# Designing an antibody Fv against ribose 5-phosphate isomerase B

The target is ribose 5-phosphate isomerase B from Clostridia, a sugar-phosphate isomerase. The site covers its C-terminal helix, the loop before it and a neighboring surface.

Target sequence: MKIGFGNDHAARGEIRAELMEHLKSRGHEVVDFGYAGEGAADYPVYARKVAHAVLSGEVECGILVCGTGIGMSIAANKVHGIRCAVCPDAYSAEKAREHNNANMIAIGARVVGPESLKVIMDSYLGATYNPKYDHRIAQIAEIEQAGE

Starting Fv, heavy and light: VH: EVQLVESGAEVKKPGASVKVSCKASGYTFTNHLIHWVRQAPGQRLEWMGWISADEGVTKYSQKFQDRVTITRDTSASTAYMELSSLRSEDTAIYYCARIKPVYGGFPSPNEDYQNDYWGQGTLVTVSS VL: QSALTQPASVSGSPGQSITISCTGTSSDIGGYYSVSWFQQHPGKAPKLMLYDASKRPSGVSSRFSGSKSGNTASLTISGLQAEDEADYYCSSSYLGVNQVFGGGTKLTVL

Here is the predicted structure of the unmutated complex.
């Protein structure tokens, strides 16, 4: 798959490199949207970049990595058409795709270790959405269209 | 092979109701929405609504919401559309369809989700 | 929602290319909603020709192509053939939900 990867300062350096190499080793193409710097990062900037890449078709899905996953998920979900799930474990990651058709996930580098992060990503990417839930996805879209 | 087979043509008087059936085969009926679309002679396609075959949840177009009822019977793999208070303007071909879903990201899970499948259409004639 | 705007008719000769336009708003075609194109011969159900503005389902000829720019989507038929004579409809939807159809375009092959 072609995957958009985004992070904040909590996942900089070795952790972001290790996660991206894992995805490549599983046969995925990774597009790196950053943050690759050394200081604090404006995490909504990177969540937004990945979100737009998903919607434009530049990438097939997005993975965001920050301290908890929460902030980047909140920011990504402000972009219409994005369904970004915070995934603290592999079961949540699987269901995020299977039941909720998440086109992005966010994971926390301060919540779990690198090996668990890899399992979470693999579980999300290996899952298949079940279209029986389309009416729920339609209801989410109605909320967006209403501008609430 | 995915198939949607609709009930036969109907002739109705103004003020009556009509109920068209749509029997699905060749796929897991509960995994997809069933849409209803009509087409009056020489007119464009008009979307009427859909039903979630699994939960029975419906969504109706604003134009038809006061007169249309969409239902299903999961044991028969069949969807139904009932239109009440018929008028001559309701003379049309009524289609059921399993419309290809599009999700923004992620490729379709298999070839079965790569296309639309439409019933043959049911002509409903409303005449006095 | 209002219909998407299509020309009422277009015509072409065998072997030519023709283009059918479909114009909407920033809230449908101009957004991240799916644009689909349907072919309908007299007395038959619509057939999906393109989805996501430019993608062909299995079994559709490569003579059919599509694009989207701003609030306008386009269907192009190259190498026009007699069997291409039909009505063509665009639609805009999210997940195939709340379909909004264009008024249709009658294609005549001369």

All structures and binding outcomes here are computed predictions, and none has been measured. Numbering is sequential along each chain, not by an antibody scheme. Each variant is compared with the parent sequence, the best design so far, which is replaced only where stated.

## The first and second CDRs

With heavy T30I + heavy L33H + light N98D, predicted affinity holds level. Heavy H33 keeps leucine's contact with target D134 and adds packing and a backbone-directed hydrogen bond at target H135. However, heavy S52 and Y103 lose hydrogen bonds, so gains and losses may cancel. Heavy 30 and light 98 make little contact before or after.

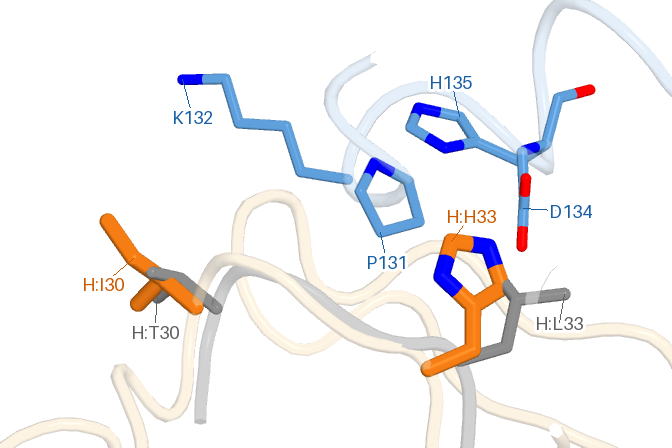
Heavy L33H and T30I near target P131, K132, D134 and H135, with old side chains gray, new ones orange and target residues blue. The close-ups each come from a single predicted structure, whose polar contacts are dashed; a bond that most other predictions lack is treated as absent in the text.

Heavy S52T + heavy D54R + light Y32H ranks far worse, and no reliable bound arrangement emerges. In the parent, heavy S52 hydrogen-bonds to target H135, heavy D54 forms a salt bridge with target K132, and light Y32 rests on target L55. Arginine facing lysine could be repulsive, but the changes cannot be separated.

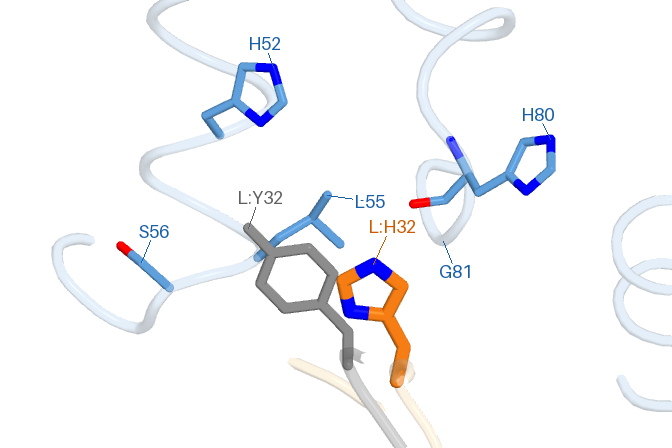
Light Y32H with target H52, L55, S56, H80 and G81.

Heavy T30N leaves the ranking essentially unchanged. Threonine and asparagine both just graze target K132, as isoleucine does, suggesting a peripheral position.

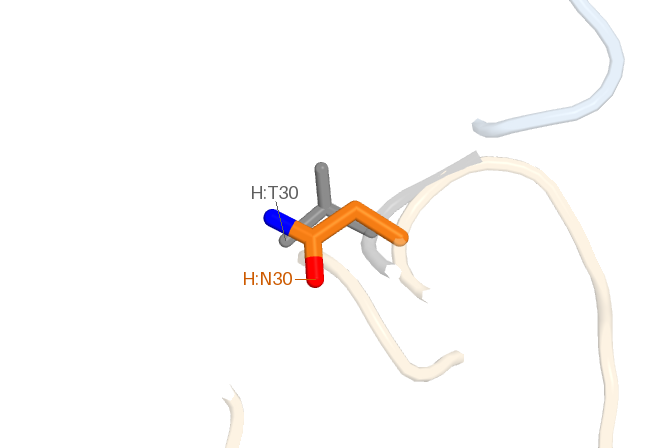
Heavy T30N, with no target residue near enough to draw.

## Heavy CDR3 and light position 94

Heavy G104F raises predicted affinity. Glycine offers only a backbone hydrogen bond to target N103. Phenylalanine keeps it and lays its ring against target L55 and G81, probably burying nonpolar surface that glycine leaves uncovered. This becomes the parent sequence.

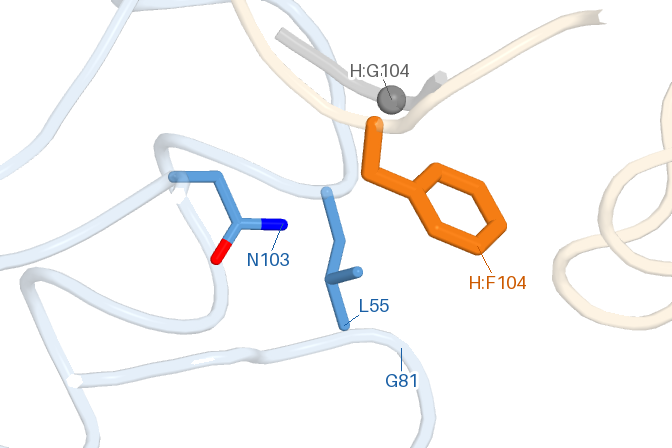
Heavy G104F beside target L55, G81 and N103.

For heavy D54L + heavy Y103V + light Y94N, the modelled interaction gets weaker. Heavy L54 touches target K132 but cannot form a salt bridge. Heavy V103 gives up tyrosine's packing on target N101, Y129 and D134 and its hydrogen bond to D134, while light N94 hardly reaches target A141. Heavy CDR3 also loses backbone bonds to target N103 and E60. Any of these losses could contribute.

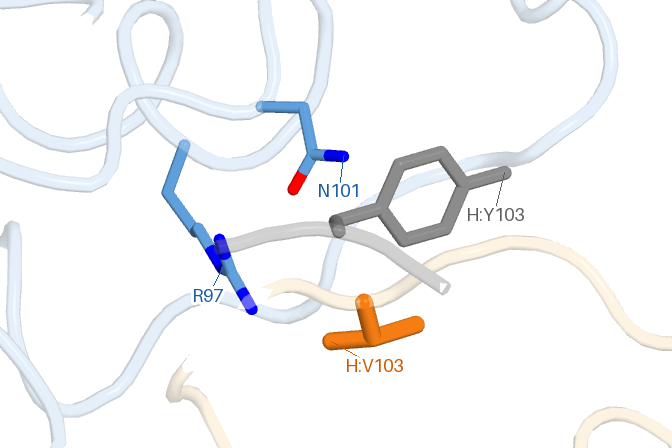
Heavy Y103V near target R97 and N101, with the old binder overlaid on the new pose.

Light Y94W ranks about the same as the parent. The larger ring keeps contact with target A141 and reaches H80 and Q145 too, so there seems to be room for it, though the extra contact brings no predicted benefit.

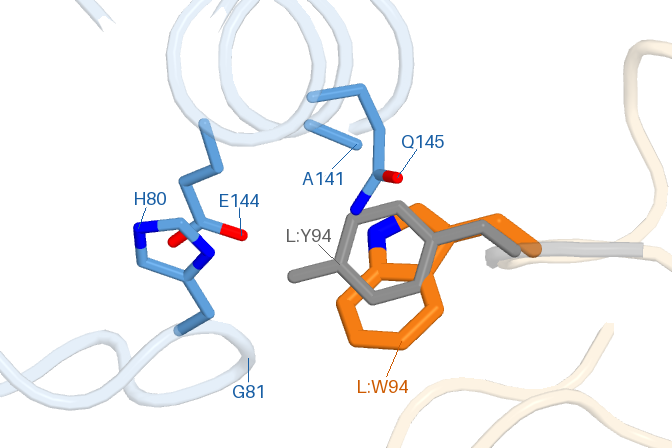
Light Y94W among target H80, G81, A141, E144 and Q145.

## The C-terminal helix and the heavy CDR3 tip

Heavy E55Q makes no real difference to predicted affinity. Glutamine still lies against target H135 but loses glutamate's hydrogen bond to it and the salt bridge with target R136. Those bonds may be worth little in competition with water, or new light CDR3 contacts with target E142 and Q145 may compensate.

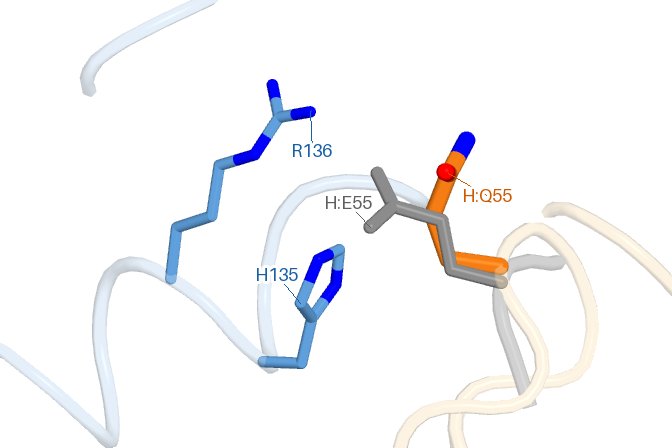
Heavy E55Q next to target H135 and R136.

The calculation disfavors heavy F106Y + light Y33G + light Y94R. Heavy Y106 retains target M1 and R97 but loses C61, Y124 and the backbone bond to E60, perhaps because a hydroxyl suits this largely nonpolar pocket poorly. Light G33 loses target Q145 and light R94 loses target A141, so the cause is uncertain.

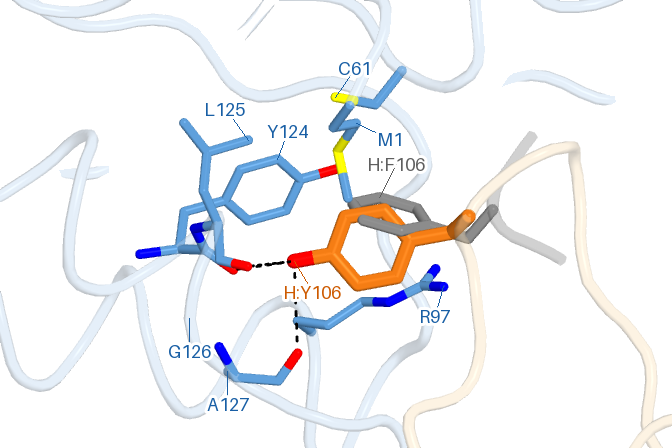
Heavy F106Y with target M1, C61, R97 and Y124 through A127.

Light Y33G alone is neutral in the ranking, despite removing both packing and a hydrogen bond at target Q145. That contact looks dispensable, which points toward the other two changes, or the combination, in the preceding variant.

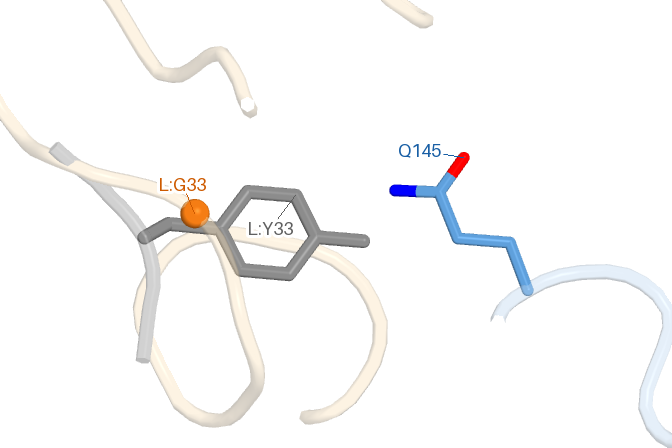
Light Y33G beside target Q145.

With heavy V57L, the modelled interaction stays about as strong. Both aliphatic side chains sit against target H135, and a new hydrogen bond from light N98 to target Q145 has no evident payoff.

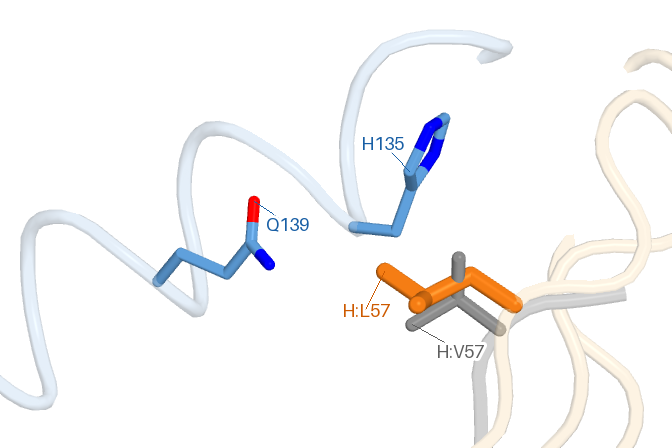
Heavy V57L near target H135 and Q139.

Predicted affinity falls sharply with heavy G105L. Glycine only brushes target V54 and E60. Leucine packs against target N103, but both flanking backbone bonds disappear: heavy F104 to target N103 and heavy F106 to target E60. The loop probably needs glycine's small size or conformational freedom to place its neighbors.

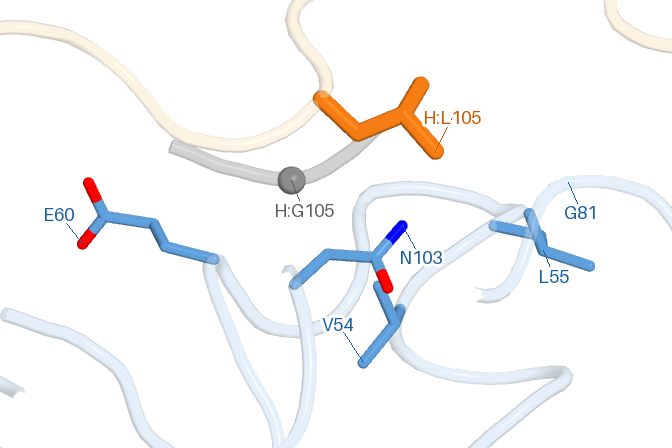
Heavy G105L among target V54, L55, E60, G81 and N103.

Heavy L33A ranks much worse. Leucine lies against target D134 and H135, whereas alanine holds neither, and the bond from heavy S52 to H135 goes too. The earlier histidine variant also loses that bond yet keeps its rank, so the missing bulk is the likelier explanation.

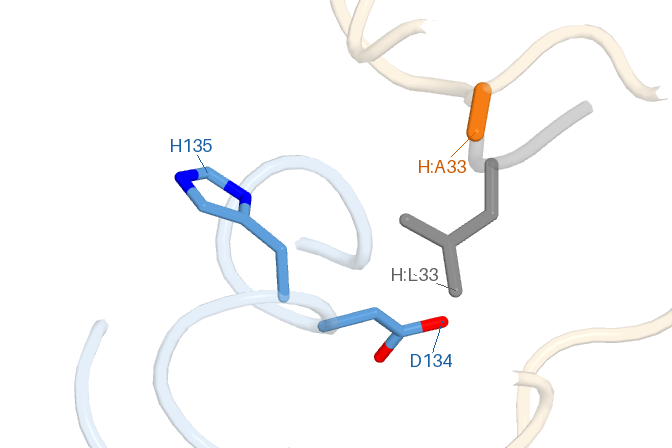
Heavy L33A facing target D134 and H135.

For light Y33R, predicted affinity is about unchanged. Arginine scarcely meets target Q145, where tyrosine packs and hydrogen-bonds. As with glycine, this position appears to contribute little.

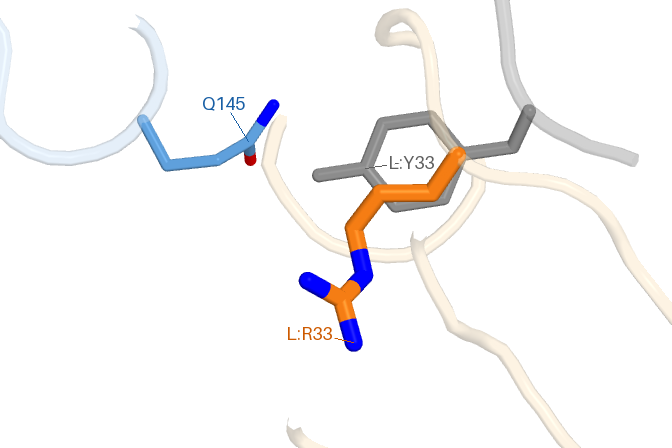
Light Y33R beside target Q145.

## The two CDR3 loops

The modelled interaction gets stronger with light G96L. Glycine has no stable contact, while leucine packs against target D134, and neighboring light V97 gains target A141 and E142. The new side chain plausibly fills a gap and settles the loop along the helix. This variant is the new parent sequence.

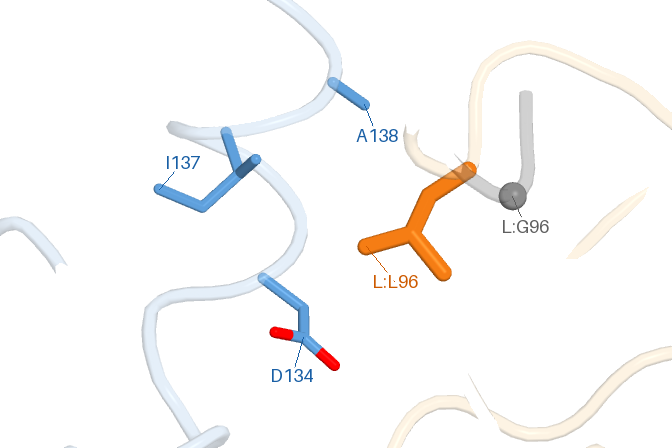
Light G96L near target D134, I137 and A138.

Heavy F106M ranks level with that parent. Methionine loses contact with target N103 but preserves packing on M1, C61, R97 and Y124 and the backbone bond to E60. A flexible nonpolar chain can apparently stand in for the ring.

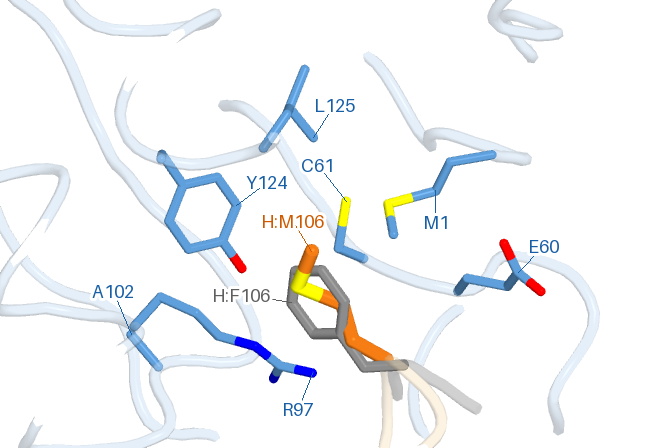
Heavy F106M with target M1, E60, C61, R97, A102, Y124 and L125.

Light L95P lowers predicted affinity. Leucine's packing on target A141 mostly vanishes, and light Y94 loses its hydrogen bond to the backbone of target G81. Proline may reshape the loop at a cost that new contacts from light L96 to target I137 and A138 do not repay.

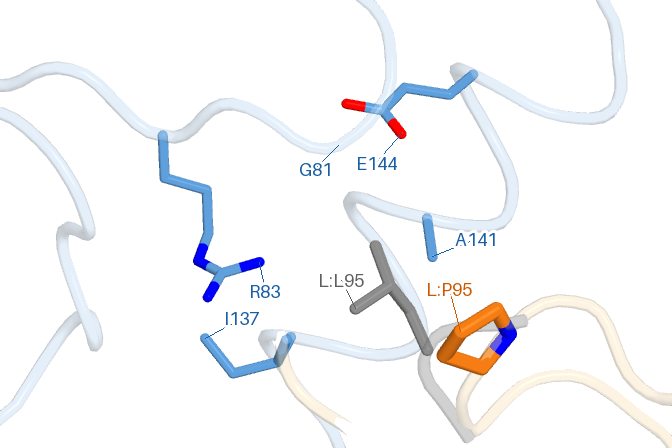
Light L95P among target G81, R83, I137, A141 and E144.

Heavy K100I + heavy P101A + heavy F106M is favored by the calculation and is carried forward. Heavy 100 has no lasting target contact in either form, and heavy 101 only skims target D134. Heavy M106 again loses target N103, but now adds packing on E60 and a backbone hydrogen bond to R97. Since F106M alone is neutral, the other changes may help by adjusting the loop, though the contacts do not establish this.

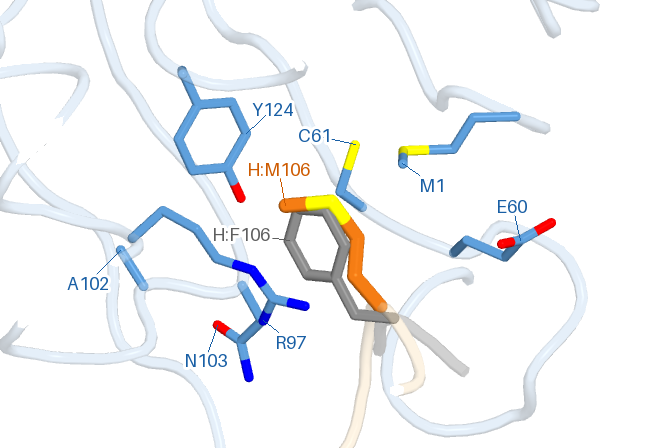
Heavy F106M with target M1, E60, C61, R97, A102, N103 and Y124.

## The whole interface

The best design carries heavy K100I + P101A + G104F + F106M and light G96L. It ranks far better than the start, with a confidently predicted interface.

Its sequence: VH: EVQLVESGAEVKKPGASVKVSCKASGYTFTNHLIHWVRQAPGQRLEWMGWISADEGVTKYSQKFQDRVTITRDTSASTAYMELSSLRSEDTAIYYCARIIAVYFGMPSPNEDYQNDYWGQGTLVTVSS VL: QSALTQPASVSGSPGQSITISCTGTSSDIGGYYSVSWFQQHPGKAPKLMLYDASKRPSGVSSRFSGSKSGNTASLTISGLQAEDEADYYCSSSYLLVNQVFGGGTKLTVL

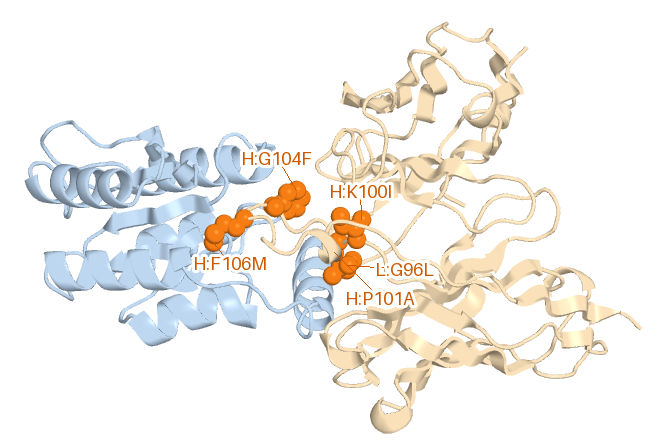
The whole final complex, with the target pale blue, the binder pale orange and changed side chains as orange spheres.

For this target, the predictions favor a heavy CDR3 that combines nonpolar packing with backbone hydrogen bonds to target N103 and E60. That means phenylalanine at heavy 104 over target L55 and G81, glycine at 105, and phenylalanine or methionine at 106 among target M1, C61, R97 and Y124. Along the helix, they favor a substantial side chain at heavy 33 and leucines at light 95 and 96, covering target D134, I137 and A141.

Heavy S52, D54 and Y103 and an aromatic at light 94 are sensible to keep, although the evidence against replacing them comes only from combined changes. Heavy 30, 55 and 57 and light 33 tolerate the substitutions tried, with no predicted gain. The calculation most clearly disfavors leucine at heavy 105, alanine at heavy 33 and, less severely, proline at light 95.